Minibinder replacements against ribosome-binding factor A

A loop phenylalanine is the landmark of this site on ribosome-binding factor A from Cystobacterineae, and two helices of the starting 94-residue minibinder gather around it. All the effects described here are judged at the interface of computed structures, and none is measured.

Target: MTTHSRPERVGQEIQAAIGALLTRGELRDPRIGFITITGVKVSPDLRVAKVFYSMMGTDEEKKATQAGLDAAKPFVRRAVTSAVKLRVSPEVFFAFDASVGEGDKIDRLLREVRSKEGW

Starting binder: SEDEARRLRRAARRALRRALRLARREGLSILETAFLYARLLAMADGSREARRFGYRIIRAINQGMTREEVREELRDDDPEVARLAMEVFEAIRQ

Co-folded model of the target and the binder:
Amino acid sequence: MTTHSRPERVGQEIQAAIGALLTRGELRDPRIGFITITGVKVSPDLRVAKVFYSMMGTDEEKKATQAGLDAAKPFVRRAVTSAVKLRVSPEVFFAFDASVGEGDKIDRLLREVRSKEGW
Amino acid sequence: SEDEARRLRRAARRALRRALRLARREGLSILETAFLYARLLAMADGSREARRFGYRIIRAINQGMTREEVREELRDDDPEVARLAMEVFEAIRQ
């Protein structure tokens, strides 16, 4: 049986808040591809939130996504602080997590569709 | 607008048919199929609503949501959009 510490509970709330940002389309930077949030680790003093994300895509798409997320840090920090009702805004960092697998197959299929089917 | 909603629904169904065909051909996992679907939908309809729809499907699949959980999450959505999202979710999970 697992008990949840305050950093763990806050991490879960942050993950939900960022998921909502994604589903509402509020991360508008075109460099950000389709991602999923795989976890959030919050420091014991609640000053740092490390947000793990994953995606399927080429190395170029992954680099672009990281850059877009880095640029979005101030926005995400404000949205998370407001949504979770935190007195102290945590610093937000994004780290890639390879857990959803490589997207080479998906990328090849998309190129096929664009070239052969006129999408 | 109603025209935009109809475009989204047509794009969502077209993307689903193509994603399922490719998934079957290539032996894709359900998560791979969800990502492929969202990308195809975004190609077919570049709107923010299409992107949001794709994210919803990826999240539901990735989190392992039950049919009942997805239905509850869609409770306040436009009924036609909710029905379509449920249809897409169920089809990809099969």

Each mutant is compared with the baseline, meaning the best design so far. Replacements are always in the binder.

(1) Glu26Gln is predicted to impair binding. Gln in helix 1 still rests on target Leu109, although binder Leu36 loses that contact. The side chain hardly changes shape, so the missing negative charge near target Lys105 may be the cost.

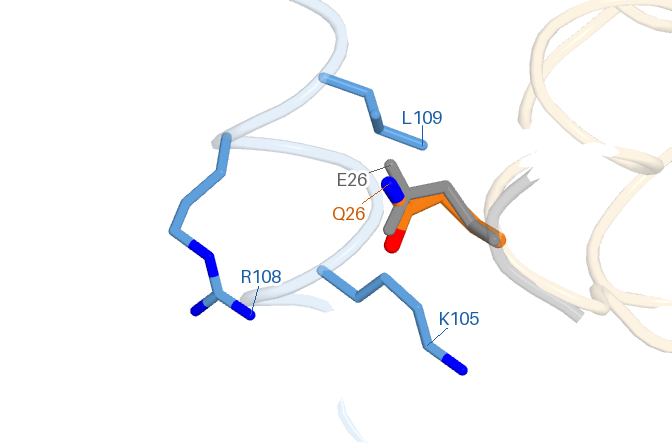
Glu26Gln with target Lys105, Arg108 and Leu109, showing the old side chain in gray, the new one in orange and target residues in blue. Dashes in these pictures mark polar contacts in a single prediction; a bond that most other predictions lack is treated as absent in the text.

(2) With Arg14His + Leu31Val + Leu40Phe, the modelled interaction gets weaker. His14 lets go of target Trp119, and Val31 trades target Val100 for a glancing contact with Met56. In helix 2, Leu40 touches target Leu110, Val113 and Trp119, whereas Phe keeps only Val113. Thinner hydrophobic packing is a plausible cause, but no single replacement can be blamed.

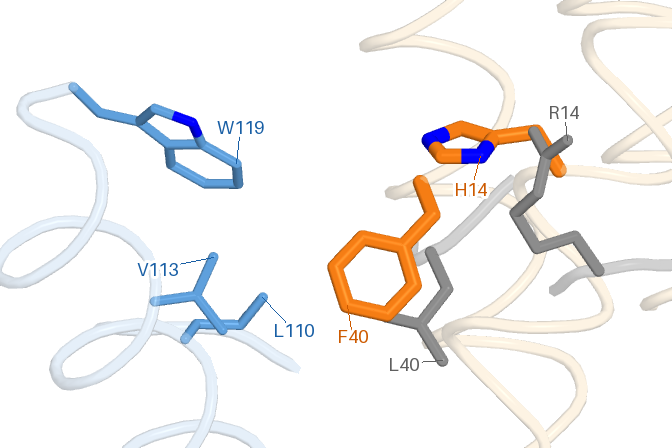
Leu40Phe and Arg14His with target Leu110, Val113 and Trp119.

(3) Phe35Leu + Leu36Asp + Ala38Ser + Arg51Met is predicted to impair binding severely, leaving no reliable docked arrangement. In the baseline, binder Phe35, Ala38 and Arg51 surround the landmark, target Phe34, while binder Leu36 lies against target Ile106, Leu109 and Leu110. Burying a carboxylate there is probably costly, though the other replacements may contribute.

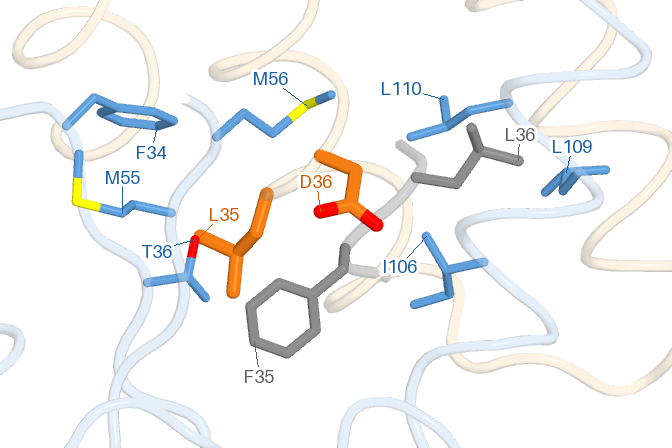
Leu36Asp and Phe35Leu with target Phe34, Met56, Ile106, Leu109 and Leu110.

(4) Leu31Arg weakens the modelled interaction. Leu in helix 2 sits against target Val100, but Arg only grazes it and Met56. Together with the earlier Val, this suggests a need for a nonpolar side chain with enough reach.

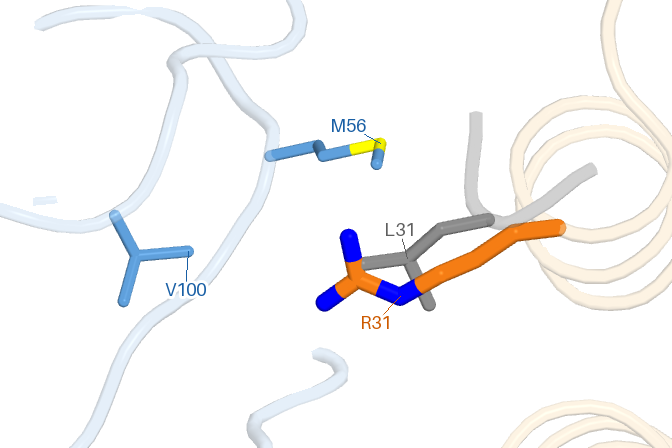
Leu31Arg with target Met56 and Val100.

(5) Arg18Thr + Glu26Asp + Tyr55Gln is predicted to improve binding and becomes the baseline. In helix 3, Gln55 keeps the tyrosine's contacts with target Leu22, Thr23 and Phe34, but its hydrogen bond goes to the backbone of target Ile35 instead of Gly33. Thr18 gives up a salt bridge to target Glu117, and Asp26 stays acidic while brushing target Lys105 and Leu109. The slimmer Gln may seat the helix better, but its share is not isolated.

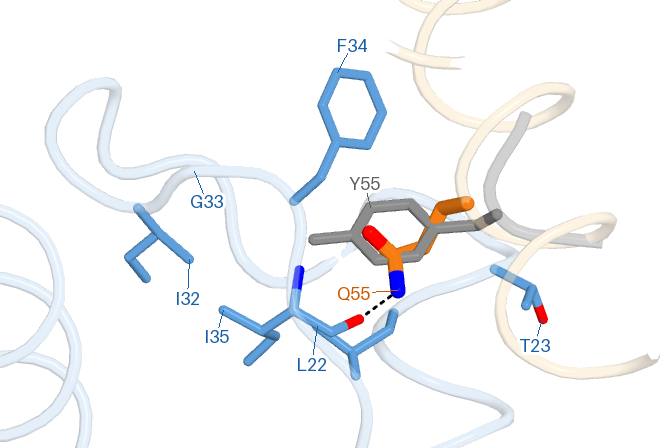
Tyr55Gln with target Leu22, Thr23, Gly33, Phe34 and Ile35.

(6) Under Arg51Ile, the modelled interaction gets much weaker. Ile in helix 3 still touches target Phe34 but cannot make the arginine's hydrogen bond to the backbone of target Ile32. Binder Arg48 also loses its bond to the target Gly25 backbone. Nonpolar contact alone apparently cannot stand in for a long hydrogen-bond donor.

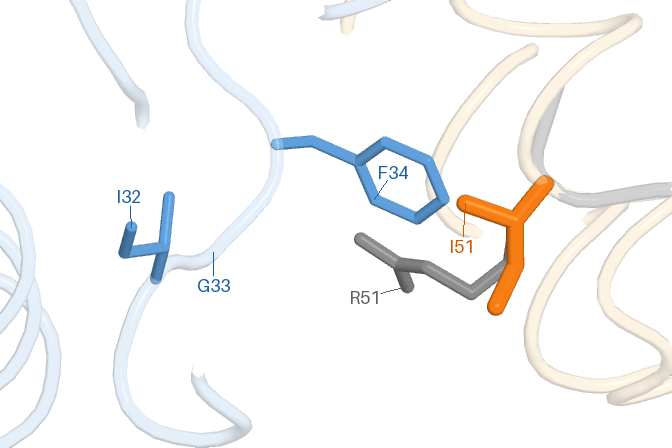
Arg51Ile with target Ile32, Gly33 and Phe34.

(7) Phe35Tyr is predicted to impair binding sharply. The helix 2 ring stays against target Phe34, Met55 and Met56 but loses Ile35. Tyr gains a hydrogen bond to target Thr36, while binder Asn62 loses its own. The contacts hardly explain so large a drop, but the hydroxyl may crowd a snug, largely nonpolar spot.

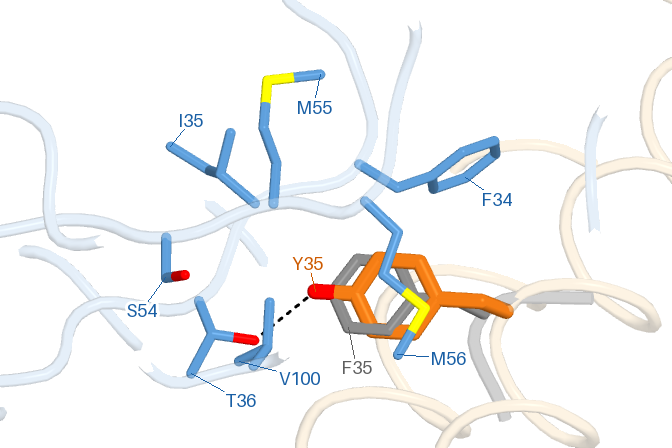
Phe35Tyr with target Phe34, Ile35, Thr36, Met55 and Met56.

(8) Asp26Arg + Leu41Met + Arg51Tyr gives a weaker modelled interaction. Arg26 forms a salt bridge with target Glu112 as binder Arg25 loses one, and Met41 drops a faint contact with target Trp119. Tyr51 lies against target Gly25 and Phe34 without bonding to Ile32. Both the charge reversal and the missing backbone bond fit earlier losses.

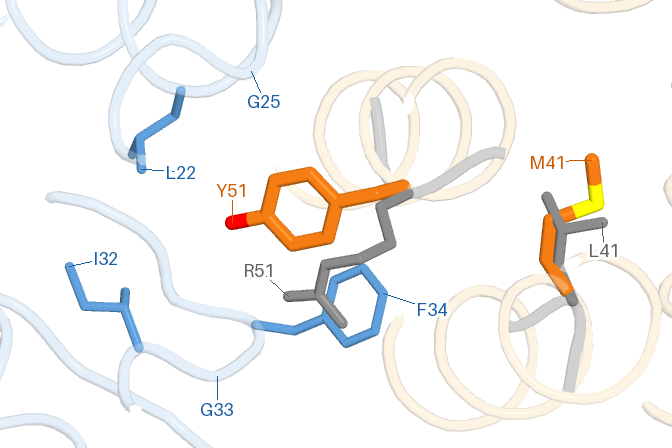
Arg51Tyr and Leu41Met with target Gly25, Ile32 and Phe34.

(9) Arg59His is predicted to improve binding, and it is carried forward. Arg in helix 3 touches target Gly19 and Thr23, while His keeps only Thr23. The contacts do not explain the gain, though a compact, mostly neutral ring may suit this helix surface.

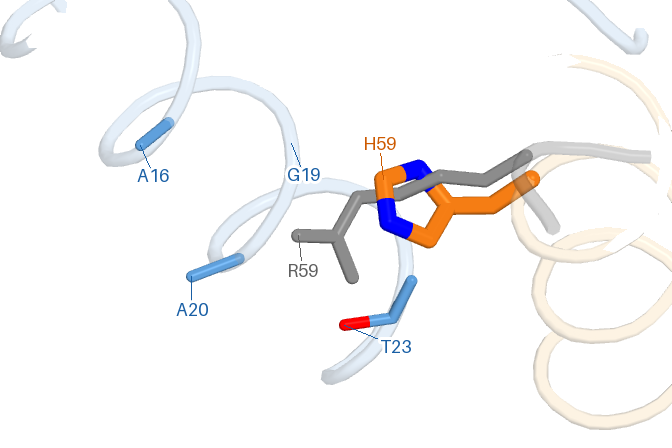
Arg59His with target Gly19 and Thr23.

(10) For Arg14Gln + Leu28Val + Arg51Glu + Ile58Leu, the modelled interaction gets far weaker, with no dependable binding geometry. The original residues touch target Trp119, Leu109, Ile32 and Phe34, respectively. Glu51 is a natural suspect, since a carboxylate cannot donate a hydrogen bond to a backbone carbonyl.

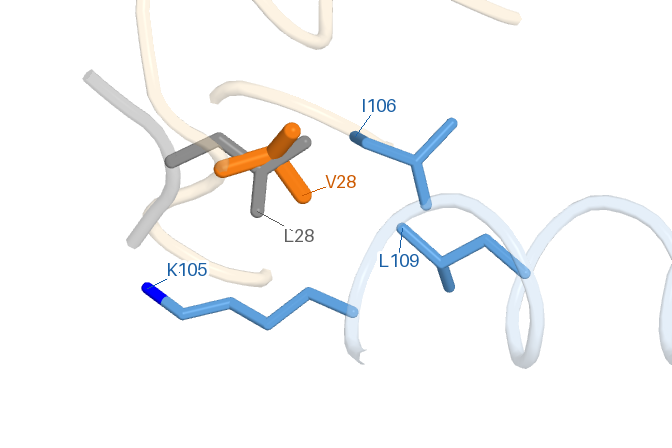
Leu28Val, laid onto the earlier design's pose, with target Lys105, Ile106 and Leu109.

(11) Phe35Pro + Arg39Gln + Arg48Gln + Arg51Met is predicted to impair binding heavily, and its placement is uncertain. Pro removes the ring beside target Phe34 and probably distorts helix 2. Gln39 cannot keep the salt bridge to target Glu61, nor Met51 the bond to Ile32. Any relief from removing binder Arg48's charge beside target Arg28 is hidden.

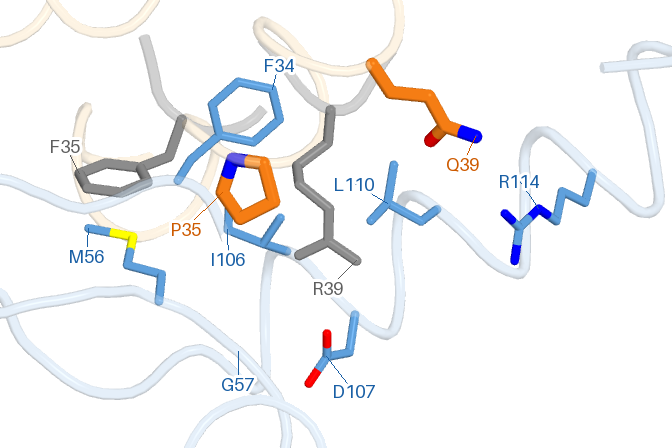
Phe35Pro and Arg39Gln, laid onto the earlier design's pose, with target Phe34, Met56 and Leu110.

(12) The modelled interaction also gets much weaker with Ala38Ser + Leu40Ala + Arg48Gly + Gly54Lys, and no convincing complex emerges. Binder Ala38 and Gly54 lie close to target Phe34, where polar or bulky side chains may fit poorly. Ala40 also removes much of the side chain that meets target Leu110 and Trp119.

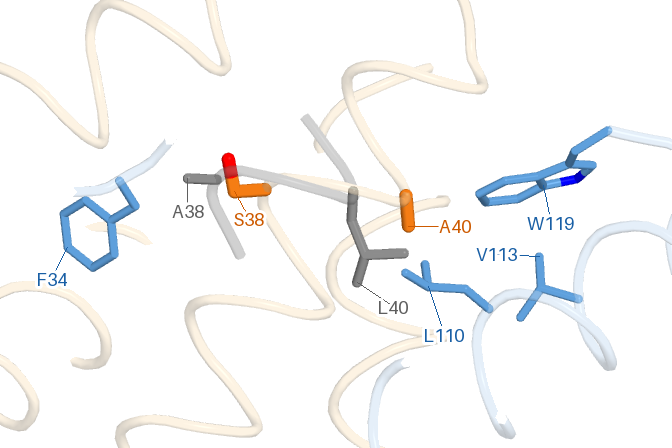
Leu40Ala and Ala38Ser with target Phe34, Leu110, Val113 and Trp119.

(13) Leu84Ala leaves predicted binding about the same and is not kept. Neither side chain at this helix 5 position makes steady contact with the target.

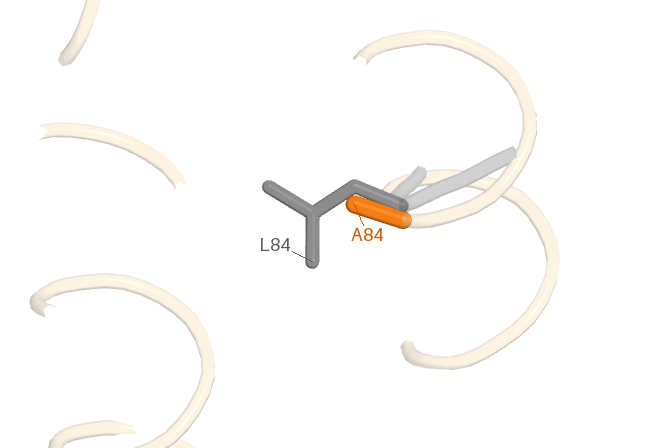
Leu84Ala, with no target residue close enough to draw.

(14) Arg21Asn + Leu28Phe + Ala38Lys + Arg52Glu is predicted to impair binding greatly, with no trustworthy docking. In the baseline, binder Arg21 pairs with target Glu117, loop residue Leu28 touches target Leu109, and Arg52 bonds to the target Thr23 backbone. Lys38 may crowd target Phe34 and Glu52 cannot donate that bond, but the effects are inseparable.

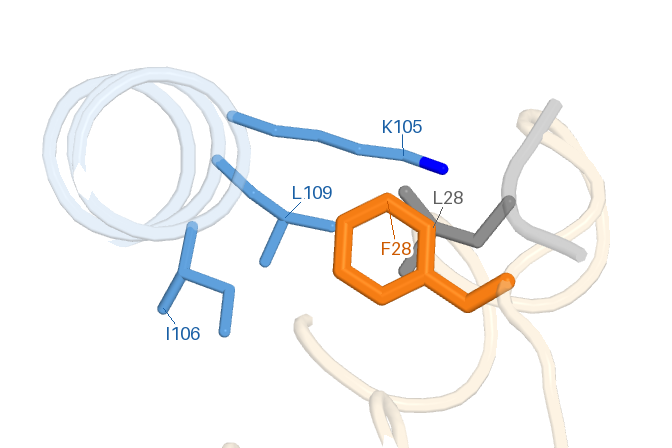
Leu28Phe with target Lys105, Ile106 and Leu109.

(15) With Ala44Leu + Ser47Thr + Asn62Ala + Leu84Ala, the modelled interaction gets stronger, giving a new baseline. Leu44 offers target Trp119 a larger nonpolar side chain. Ala62 still touches target Thr36 but gives up the hydrogen bond, while binder Gln63 now bonds to Thr36 and the target Ile37 backbone. Thr47 and Ala84 make no steady contact, and Leu84Ala alone is neutral, so positions 44 and 62 are the likelier contributors.

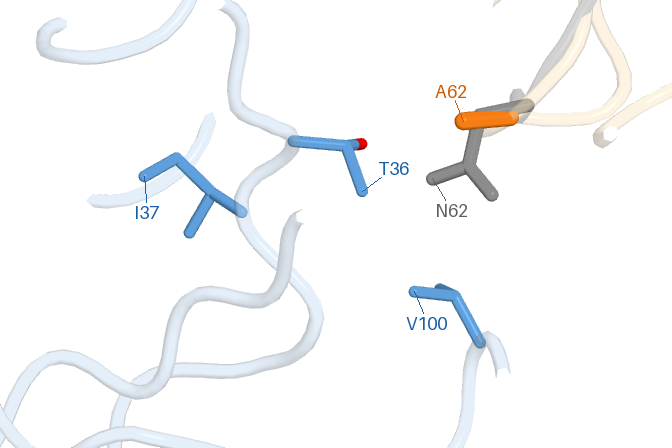
Asn62Ala with target Thr36, Ile37 and Val100.

(16) Ala23Gly makes little difference to predicted binding, so the baseline stays. This helix 1 position has no steady target contact either way. Binder Phe35 picks up target Val100 and Gln63 loses its bond to target Thr36, suggesting that this bond is not decisive.

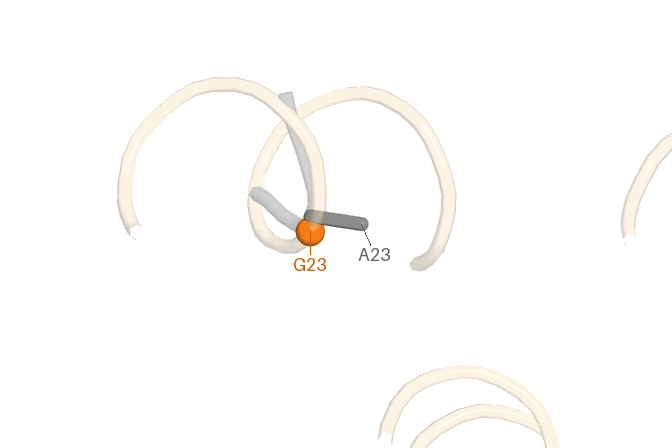
Ala23Gly, with no target residue close enough to draw.

(17) Asp3Pro leaves the modelled interaction essentially unchanged and is not adopted. Both residues sit off the interface at the start of helix 1, where proline is usually tolerated.

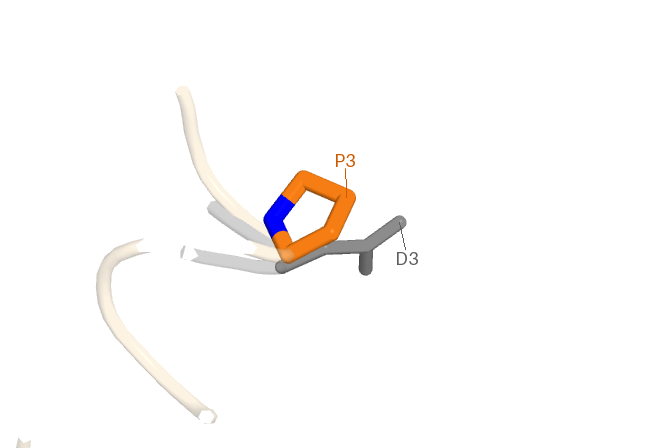
Asp3Pro, with no target residue close enough to draw.

(18) Predicted binding holds roughly level with Tyr37Phe + Asp45Asn + Glu80Ala, so the baseline stands. These positions, in helix 2, a loop and helix 5, have no lasting target contact before or after.

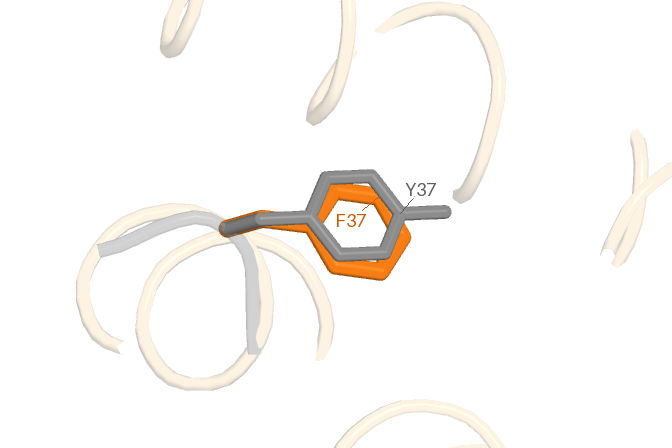
Tyr37Phe, with no target residue close enough to draw.

The best design is mutant 15, which carries Arg18Thr + Glu26Asp + Ala44Leu + Ser47Thr + Tyr55Gln + Arg59His + Asn62Ala + Leu84Ala. It has a confidently modelled interface and is predicted to bind far better than the start.

Final binder: SEDEARRLRRAARRALRTALRLARRDGLSILETAFLYARLLAMLDGTREARRFGQRIIHAIAQGMTREEVREELRDDDPEVARAAMEVFEAIRQ

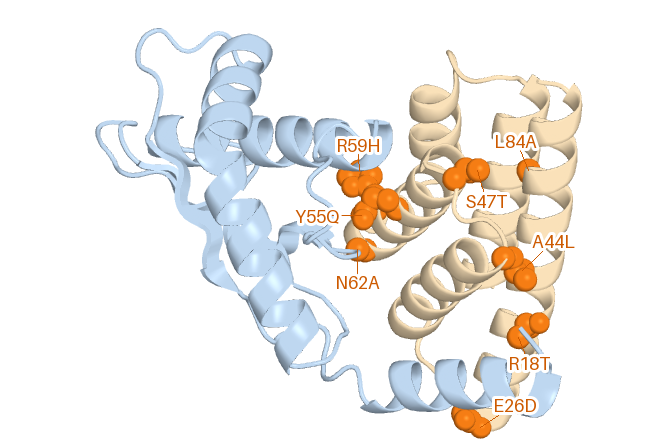
The final complex, with the target in pale blue, the binder in pale orange and side chains that differ from the start as orange spheres.

For this target, the predictions favor a close nonpolar fit around its Phe34, supplied by binder Phe35, Ala38, Ala42 and Ile58. They also favor binder leucines at 31, 36, 40 and 44, covering the surface from target Val100 through Leu109 and Leu110 to Trp119. Among polar residues, single replacements support Arg51 for its bond to the target Ile32 backbone, His59 against target Thr23, and an acid at binder position 26. Gln55 and Ala62 are supported only in combinations, as is keeping Arg39 paired with target Glu61.

The clearest things to avoid are a hydroxyl on the ring at binder position 35, loss of Arg51, and Arg at 31. Mixed mutants also argue against charge at 36, polar or large residues at 38, and resizing Leu40. The replacements tested on their own away from the interface offer no predicted gain.